# Reading an antibody interface on a copper chaperone

The starting design is an antibody Fv that sits against a helical face of its target, a copper chaperone from Actinomycetota.

Target sequence: MRERVLHLKGASDMALKNYTVEGMTCAHCVASVTEEVSEVNGVSAVDVTLESGNVAVSGEGFSDAEIQAAVEEAGYKIVAS

Starting design: VH: QVQLVQSGAEVKKPGSSVKVSCKASGGTLNYGLTSWVRQAPGQGLEWMGWILAVQGWTNYAQKFQGRVIITADESSNTAYMELNSLKSEDTAVYYCAKEGRIKRGGGGGRSSRVITIWGQGTMVTVSS VL: DIVLTQTPLSLPVSLGDQASISCRSSQSLLHHNGNNDLHWYLQKPGQSPKLLIYKASNRLSGVPDRFSGSGSGTDFTLKISRVEAEDLGVYFCSQDGFYELLTFGAGTKLELK

Modelled complex:
Amino acid sequence: MRERVLHLKGASDMALKNYTVEGMTCAHCVASVTEEVSEVNGVSAVDVTLESGNVAVSGEGFSDAEIQAAVEEAGYKIVAS
Amino acid sequence: QVQLVQSGAEVKKPGSSVKVSCKASGGTLNYGLTSWVRQAPGQGLEWMGWILAVQGWTNYAQKFQGRVIITADESSNTAYMELNSLKSEDTAVYYCAKEGRIKRGGGGGRSSRVITIWGQGTMVTVSS
Amino acid sequence: DIVLTQTPLSLPVSLGDQASISCRSSQSLLHHNGNNDLHWYLQKPGQSPKLLIYKASNRLSGVPDRFSGSGSGTDFTLKISRVEAEDLGVYFCSQDGFYELLTFGAGTKLELK
Repeated sequence: MRERVLHLKGASDMALKNYTVEGMTCAHCVASVTEEVSEVNGVSAVDVTLESGNVAVSGEGFSDAEIQAAVEEAGYKIVAS
Repeated sequence: QVQLVQSGAEVKKPGSSVKVSCKASGGTLNYGLTSWVRQAPGQGLEWMGWILAVQGWTNYAQKFQGRVIITADESSNTAYMELNSLKSEDTAVYYCAKEGRIKRGGGGGRSSRVITIWGQGTMVTVSS
Repeated sequence: DIVLTQTPLSLPVSLGDQASISCRSSQSLLHHNGNNDLHWYLQKPGQSPKLLIYKASNRLSGVPDRFSGSGSGTDFTLKISRVEAEDLGVYFCSQDGFYELLTFGAGTKLELK
């Protein structure tokens, strides 16, 4: 019986992560999310695609929980896809 | 902690253009809205437009649509406002102004984004 | 377009007086999240504007507690309980919540009698 091992550690995958953020419809929204996420330790770049709500985060040493907290500080919400 | 320093005063003739610079230090202009606001002598504040530099998006007040161009240069951390076809009524102090974040105590909540950071102003005089 | 109407345009006072400045918006500034996107600035002679009150009623850190903001929707008030010399200047209300536009009131000059 083959054992499936799910590797959830971010260390090997920390170059780029994508998140879907609900409710970004305007420049203020994008500005808020971008700035809050950019200040998370380990984040080196943030790229927002307004049409899809995608937030691409580049860097090393950040966690999903830290990105979620930053998005919530900006007033928005990461949604499961 | 962000500071905005603007270019020096200018004297212009009617029909010419002016380009005012706004250099940031202590933080990047790339994130958050940067606005240009002018004030004619003895008058109130008049918003001209904003830029979101990271996206290259701009929005202009209807009064200035077609005459104003707001740009930003990420490498120099500098925003610019260019006003074309100058008239004597364009004589004013021109400010750049940036949103700052205001965090509430107690955490768990949203920060507010409000213009808190202003440049020192640039006097532009349009006379023949 | 949102219009902000300030009254009075000039407010002569003596030091120690209470001062009250009104800002009326042509449309409601009450967001569905409960915030009012109305802010108050003071501009002293020869200076850039400075934020005092944000979101109708919140004092910025370092602003004395003699300043208070109130109101919701279309009617907003800035009060100064005891005017000091450093409070003299022009007060502007502003909104930044609708149509990705910013609007300023015409200003209220607080000046000595």

Every structure and binding verdict here comes from computation, not experiment. Numbering runs sequentially along each chain. Binder residues carry VH or VL, and all others belong to the target.

In CDR-H2, VH W50, L52 and W57 cover a patch formed by A27, V30, A31 and L50, while VH Q55 hydrogen-bonds to the backbone of V48. In CDR-H1, VH Y31 lies against T34, E35 and S38, and VH L33 against H28. CDR-H3 brings arginines to E35, E36 and E39, and VL E100 touches C26.

Each step edits the reference, meaning the best design so far.

## 1. VH E99R

Is VH E99R an improvement or a regression in binding?

Prediction: An improvement.

The glutamate in CDR-H3 hydrogen-bonds to H28. Arginine instead hydrogen-bonds to S32 and forms a salt bridge with E35. Replacing a negative charge with a positive one beside an acidic helix plausibly explains the gain. This variant becomes the reference.

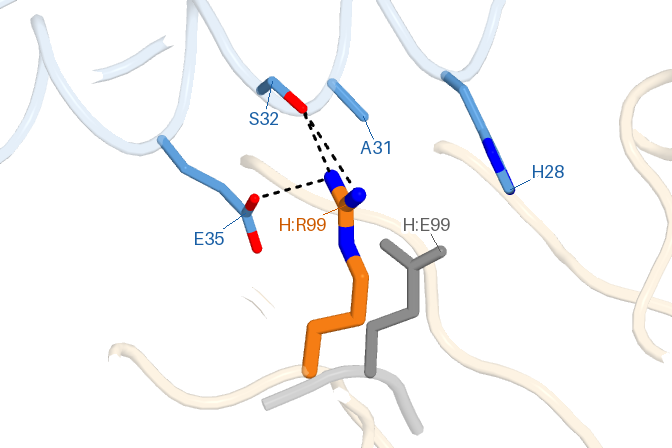
VH E99R near target H28, S32 and E35, with the old side chain gray, the new one orange and target residues blue. These views use one predicted model apiece and draw its polar contacts as dashes; a bond that most other predictions lack is treated as absent in the text.

## 2. VL E100P

Does VL E100P strengthen the binder's hold on the target?

Prediction: No, binding stays roughly where it is.

This CDR-L3 glutamate rests on C26 and A27 and hydrogen-bonds to the A27 backbone. Proline makes no lasting contact, so those interactions seem to contribute little. The reference keeps its glutamate.

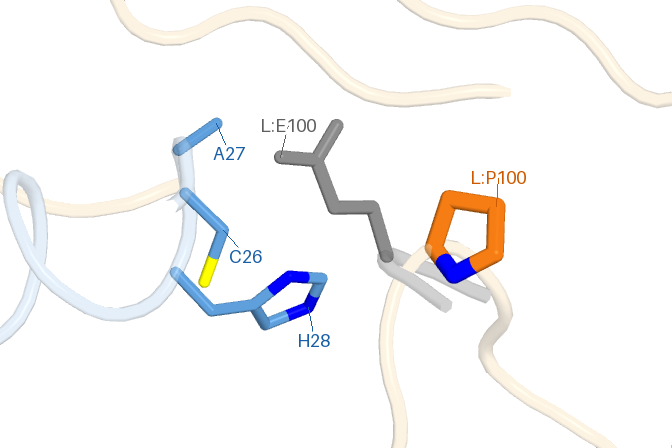
VL E100P beside target C26, A27 and H28.

## 3. VH R99K

If VH R99K is made, does binding suffer?

Prediction: Yes, it suffers.

Lysine keeps the charge but only grazes E35, giving up the salt bridge and the S32 hydrogen bond. Arginine's longer reach and broad guanidinium group probably let it engage both partners. Arginine stays.

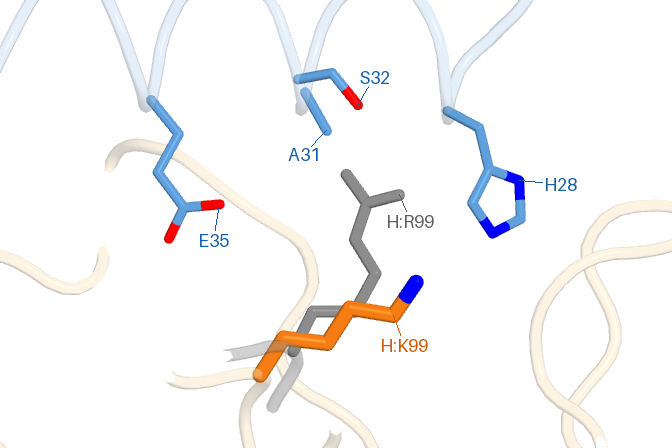
VH R99K with target H28, A31, S32 and E35.

## 4. VH R113K, VL D96G and VL L101G

Imagine the reference with VH R113K, VL D96G and VL L101G. How does its affinity compare?

Prediction: Much lower.

Lysine preserves the salt bridges to E35, E36 and E39. The glycines lose VL D96's backbone hydrogen bond to H28 and VL L101's faint touch there. The binder shifts, and VH L33 and W50 lose packing. Two glycines may loosen CDR-L3, but no edit can be singled out. All are dropped.

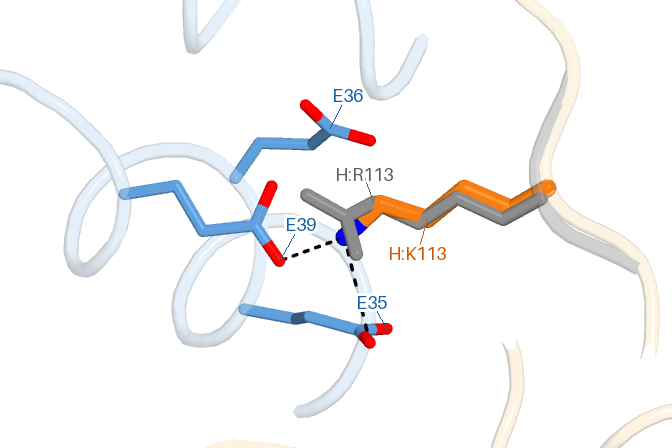
VH R113K near target E35, E36 and E39, with the old binder laid onto the new pose.

## 5. VH Y31F, Q55F and R113G

Do VH Y31F, Q55F and R113G together improve binding or set it back?

Prediction: They set it far back.

The variant has no reliable placement, so only the old contacts can guide us. The phenylalanines lack the groups that hydrogen-bond to the backbones of V46 and V48, and glycine cannot form VH R113's salt bridges. Any of these losses could matter, and the reference stands.

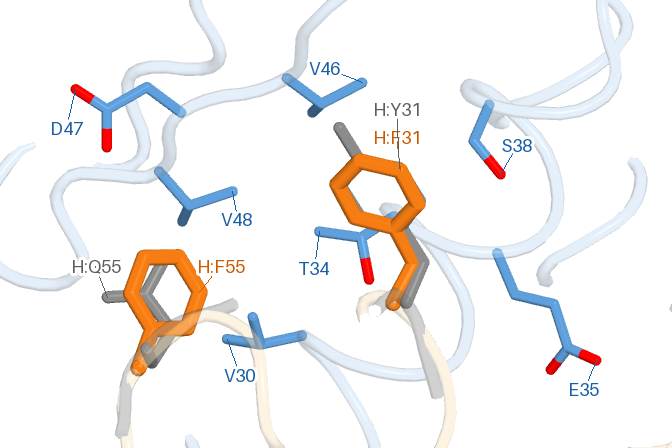
VH Y31F and Q55F with target V30, T34, E35, S38, V46 and V48.

## 6. VH L52G, VH S111T and VL E100R

Do VH L52G, VH S111T and VL E100R tighten the binder's grip?

Prediction: No, binding gets much weaker.

No dependable binding arrangement emerges. Glycine removes the leucine covering V30 and A31, threonine adds a branch where serine hydrogen-bonds to E73, and arginine reverses the charge beside C26 and A27. Lost hydrophobic packing is a plausible but unproven cause. None is kept.

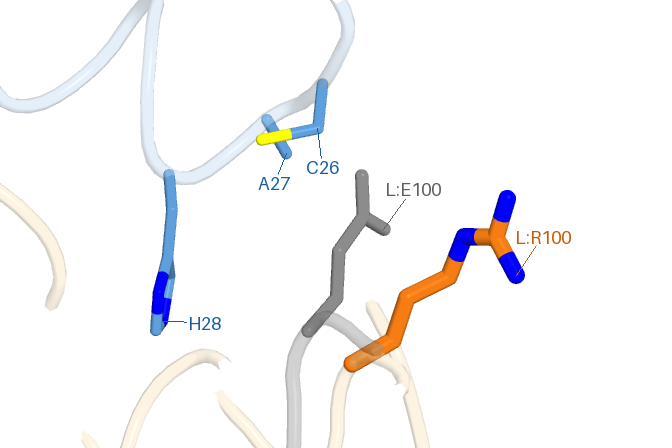
VL E100R near target C26, A27 and H28, with the variant laid onto the earlier design's pose.

## 7. VH R110Q and R113K

Would VH R110Q with R113K cost the design any binding?

Prediction: Yes, binding weakens.

VH R110 lies against E73, whereas glutamine only brushes the stretch from E72 to G75. VH K113 still pairs with E35 and E36 but loses the E39 bridge and the packing on E35. Both changes may weaken the hold on this acidic surface, so both arginines remain.

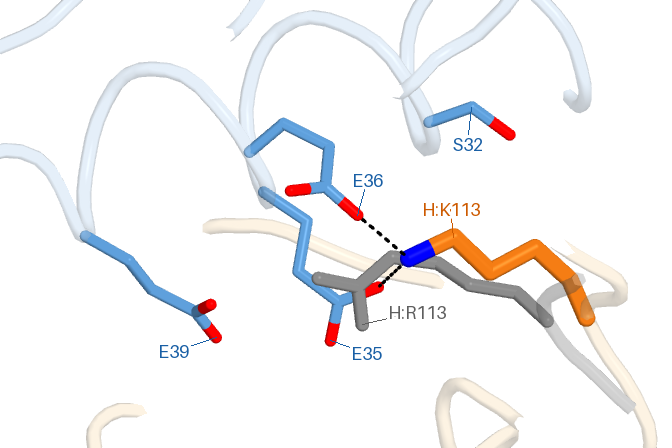
VH R113K beside target S32, E35, E36 and E39.

## 8. VH Y31R

Picture a binder differing from the reference only by VH Y31R. Where does its affinity fall?

Prediction: Far below the reference.

Tyrosine spreads over T34, E35, S38 and V46 and hydrogen-bonds to the V46 backbone. Arginine touches S38 and bonds to the S44 backbone, forming no salt bridge with E35. This spot appears to favor nonpolar packing over added charge. The edit is discarded.

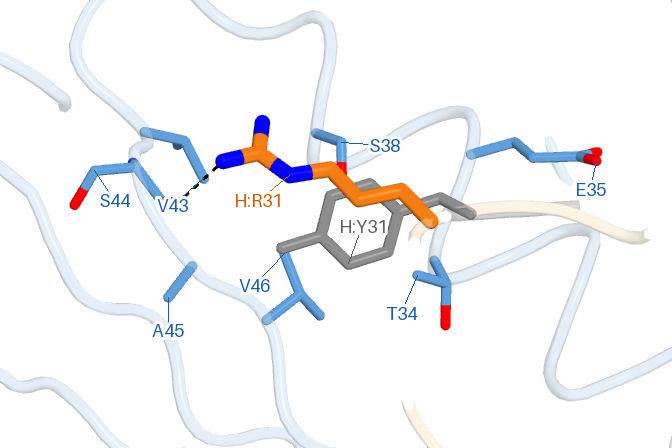
VH Y31R among target T34, E35, S38, S44 and V46.

## 9. VH Y31L and VL N33F

For binding, is VH Y31L with VL N33F a gain or a loss?

Prediction: A gain.

Leucine keeps only the T34 packing, and neither residue at VL 33, in CDR-L1, steadily touches the target. Elsewhere, VH K98 gains a salt bridge with E35 and VH R99 settles against H28. The smaller leucine may let CDR-H3 seat better, although the two edits' effects cannot be separated. Both enter the reference.

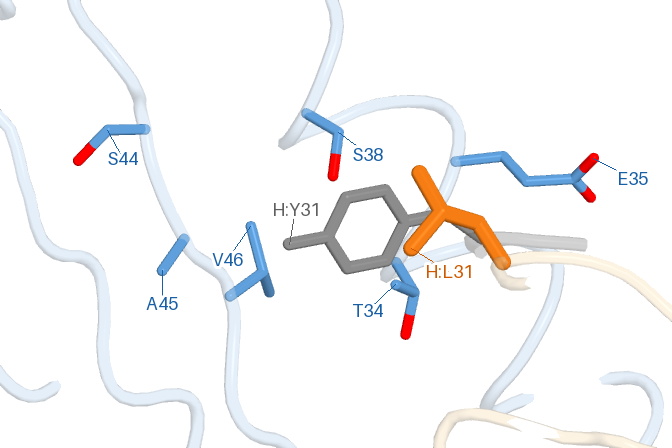
VH Y31L with target T34, E35, S38 and V46.

## 10. VH L31R

Does VH L31R make the binder hold on more firmly?

Prediction: No, it holds far more weakly.

Arginine again reaches S38 and the S44 backbone, abandoning T34. The VH K98 bridge to E35 and the VH R99 contact with H28 also disappear. As in step 8, a long, charged side chain seems a poor substitute for packing on T34. Leucine stays.

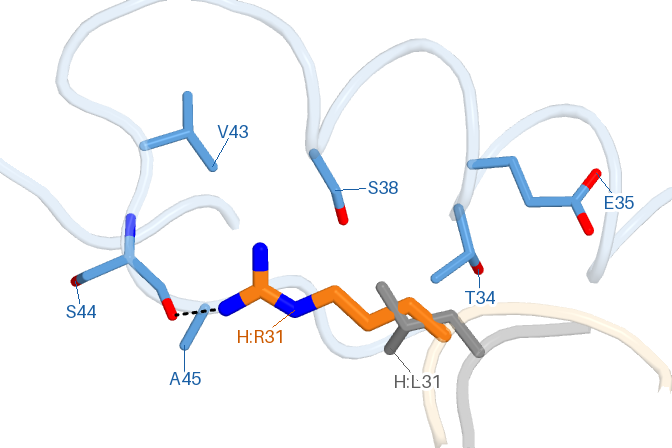
VH L31R near target T34, E35, S38 and S44.

## 11. VH L31P and S111P

If VH L31P and S111P are made, is binding harmed?

Prediction: Yes, severely.

VH P31 only skims T34, E35 and S38. VH P111 still rests on E73, but with neither a hydroxyl nor a backbone NH it loses serine's hydrogen bonds. The VH K98 salt bridge goes too. Either proline could also distort its loop, and neither is retained.

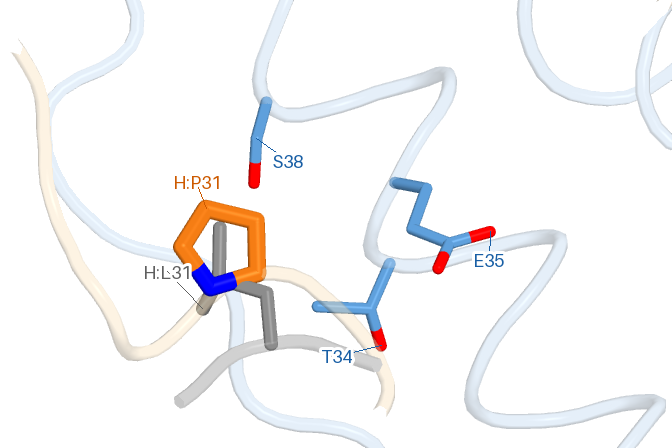
VH L31P beside target T34, E35 and S38.

## 12. VH G109S

Suppose the only change is VH G109S. How does affinity compare?

Prediction: It is roughly unchanged.

This CDR-H3 glycine has no regular target contact, and serine just grazes E73. The position seems peripheral enough to accept a small side chain. The reference keeps glycine.

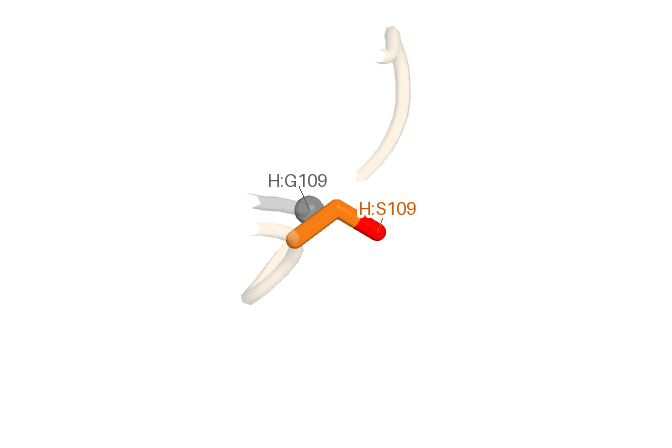
Close-up of VH G109S, with no target residue near enough to draw.

## 13. VH G32H, VH Q55D and VL D96N

Are VH G32H, VH Q55D and VL D96N an advance or a regression in binding?

Prediction: A large regression.

The variant cannot be placed with confidence. Histidine may crowd A31 and E35, which glycine lightly touches. Aspartate is shorter than glutamine and lacks an amide to donate to the V48 backbone. VL D96 bonds to H28 through its backbone, which asparagine could in principle preserve. The cause is unresolved, and all are dropped.

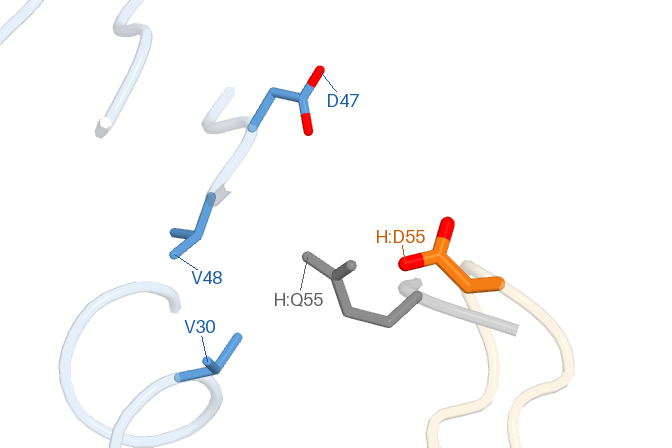
VH Q55D near target V30, D47 and V48, with the variant laid onto the earlier design's pose.

## 14. VH R101I

Does VH R101I strengthen binding?

Prediction: No, it weakens binding greatly.

The arginine forms salt bridges with E36 and E73, linking two target helices. Isoleucine can make neither, and the complex has no trustworthy arrangement. Because this is a lone edit, it strongly suggests that the arginine is an anchor. Arginine stays.

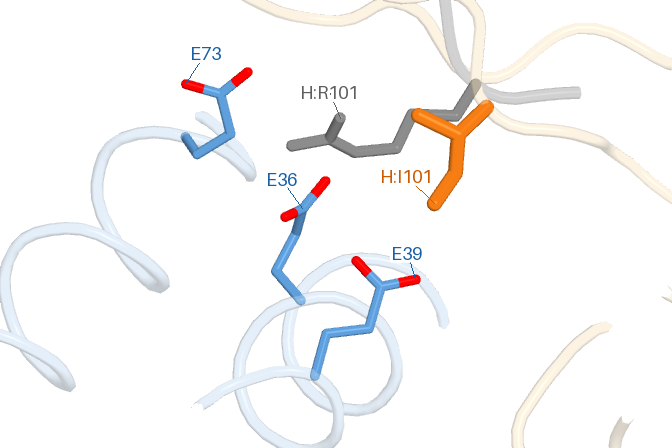
VH R101I with target E36, E39 and E73.

## 15. VH R101Y, R110I and S111K

Would binding suffer from VH R101Y, R110I and S111K?

Prediction: Yes, heavily.

The model settles on no convincing placement. The edits replace the arginine bridging E36 and E73, the arginine bonded to the E72 backbone, and the serine bonded to E73. The new lysine apparently cannot compensate. Losing VH R101 may suffice, given step 14. The reference stands.

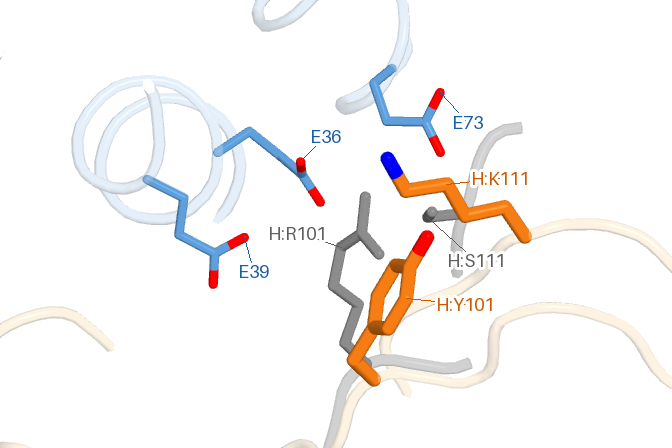
VH S111K and R101Y near target E36, E39 and E73, with the variant laid onto the earlier design's pose.

## 16. VH L33F

Consider the reference with VH L33F alone. What happens to affinity?

Prediction: It falls sharply.

Leucine contacts H28, while phenylalanine reaches A27 and A31 as well. However, VH L31 leaves T34, VH K98 loses E35 and VH R99 loses H28. The larger ring probably pushes its neighbors out of position, so leucine is kept.

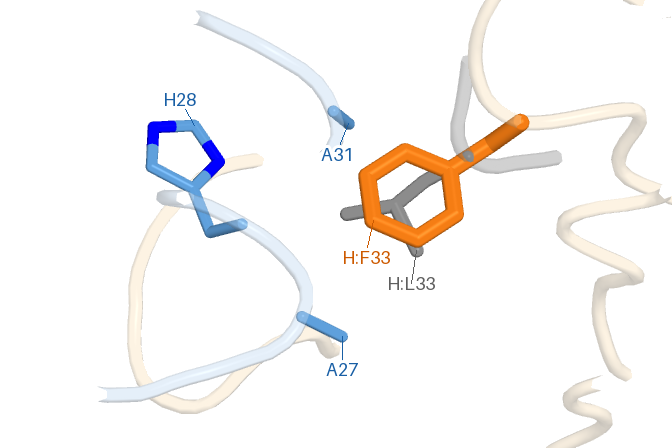
VH L33F against target A27, H28 and A31.

## 17. VH G109S, VL F98H and VL Y99D

Do VH G109S, VL F98H and VL Y99D improve binding or worsen it?

Prediction: They improve it.

Serine again grazes E73, and VH R110 gains packing on E72. Neither CDR-L3 position steadily contacts the target before or after. Since VH G109S alone makes little difference, the gain presumably involves the VL edits, though the contacts do not explain how. All three are carried forward.

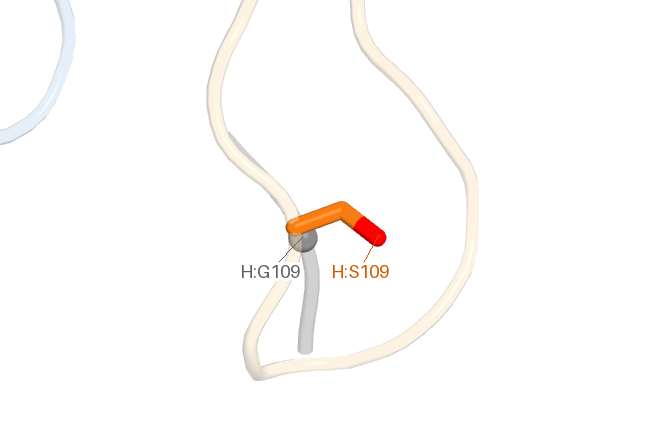
Close-up of VH G109S, without any target residue in drawing range.

## The resulting design

The best design overall comes from step 17. It carries VH Y31L, E99R and G109S with VL N33F, F98H and Y99D. It is predicted to bind far better than the start, with a confidently modelled interface.

Final design: VH: QVQLVQSGAEVKKPGSSVKVSCKASGGTLNLGLTSWVRQAPGQGLEWMGWILAVQGWTNYAQKFQGRVIITADESSNTAYMELNSLKSEDTAVYYCAKRGRIKRGGGGSRSSRVITIWGQGTMVTVSS VL: DIVLTQTPLSLPVSLGDQASISCRSSQSLLHHFGNNDLHWYLQKPGQSPKLLIYKASNRLSGVPDRFSGSGSGTDFTLKISRVEAEDLGVYFCSQDGHDELLTFGAGTKLELK

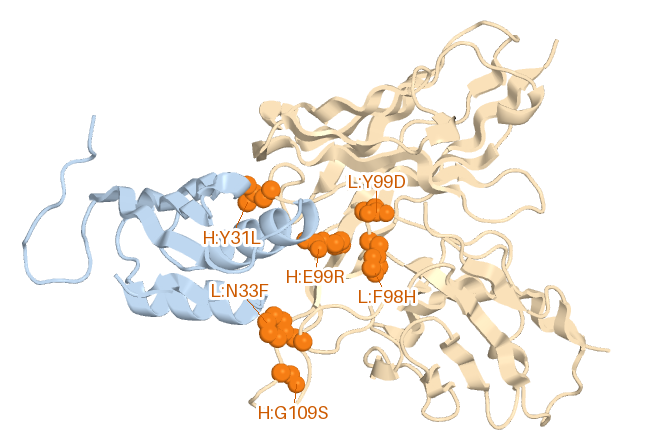
The whole final complex, with the target pale blue, the binder pale orange and side chains that differ from the start as orange spheres.

## What this target wants

The predictions favor a positively charged CDR-H3 facing E35, E36 and E73. Arginine at VH 99 and 101 has the clearest support, and lysine falls short at VH 99. Evidence for keeping VH R110, R113 and the hydrogen-bonding S111 comes only from combined edits.

Beside this acidic region, the modelled interface relies on fitted nonpolar packing: VH L31 on T34, VH L33 on H28, and VH W50, L52 and W57 over A27, V30, A31 and L50. VH Q55 adds an amide for the V48 backbone, while VL 100 and VH 109 appear more forgiving.

The predictions argue against arginine at VH 31, phenylalanine at VH 33 and hydrophobic replacement of VH R101. Added charge or bulk seems useful only where it finds a partner without displacing its neighbors.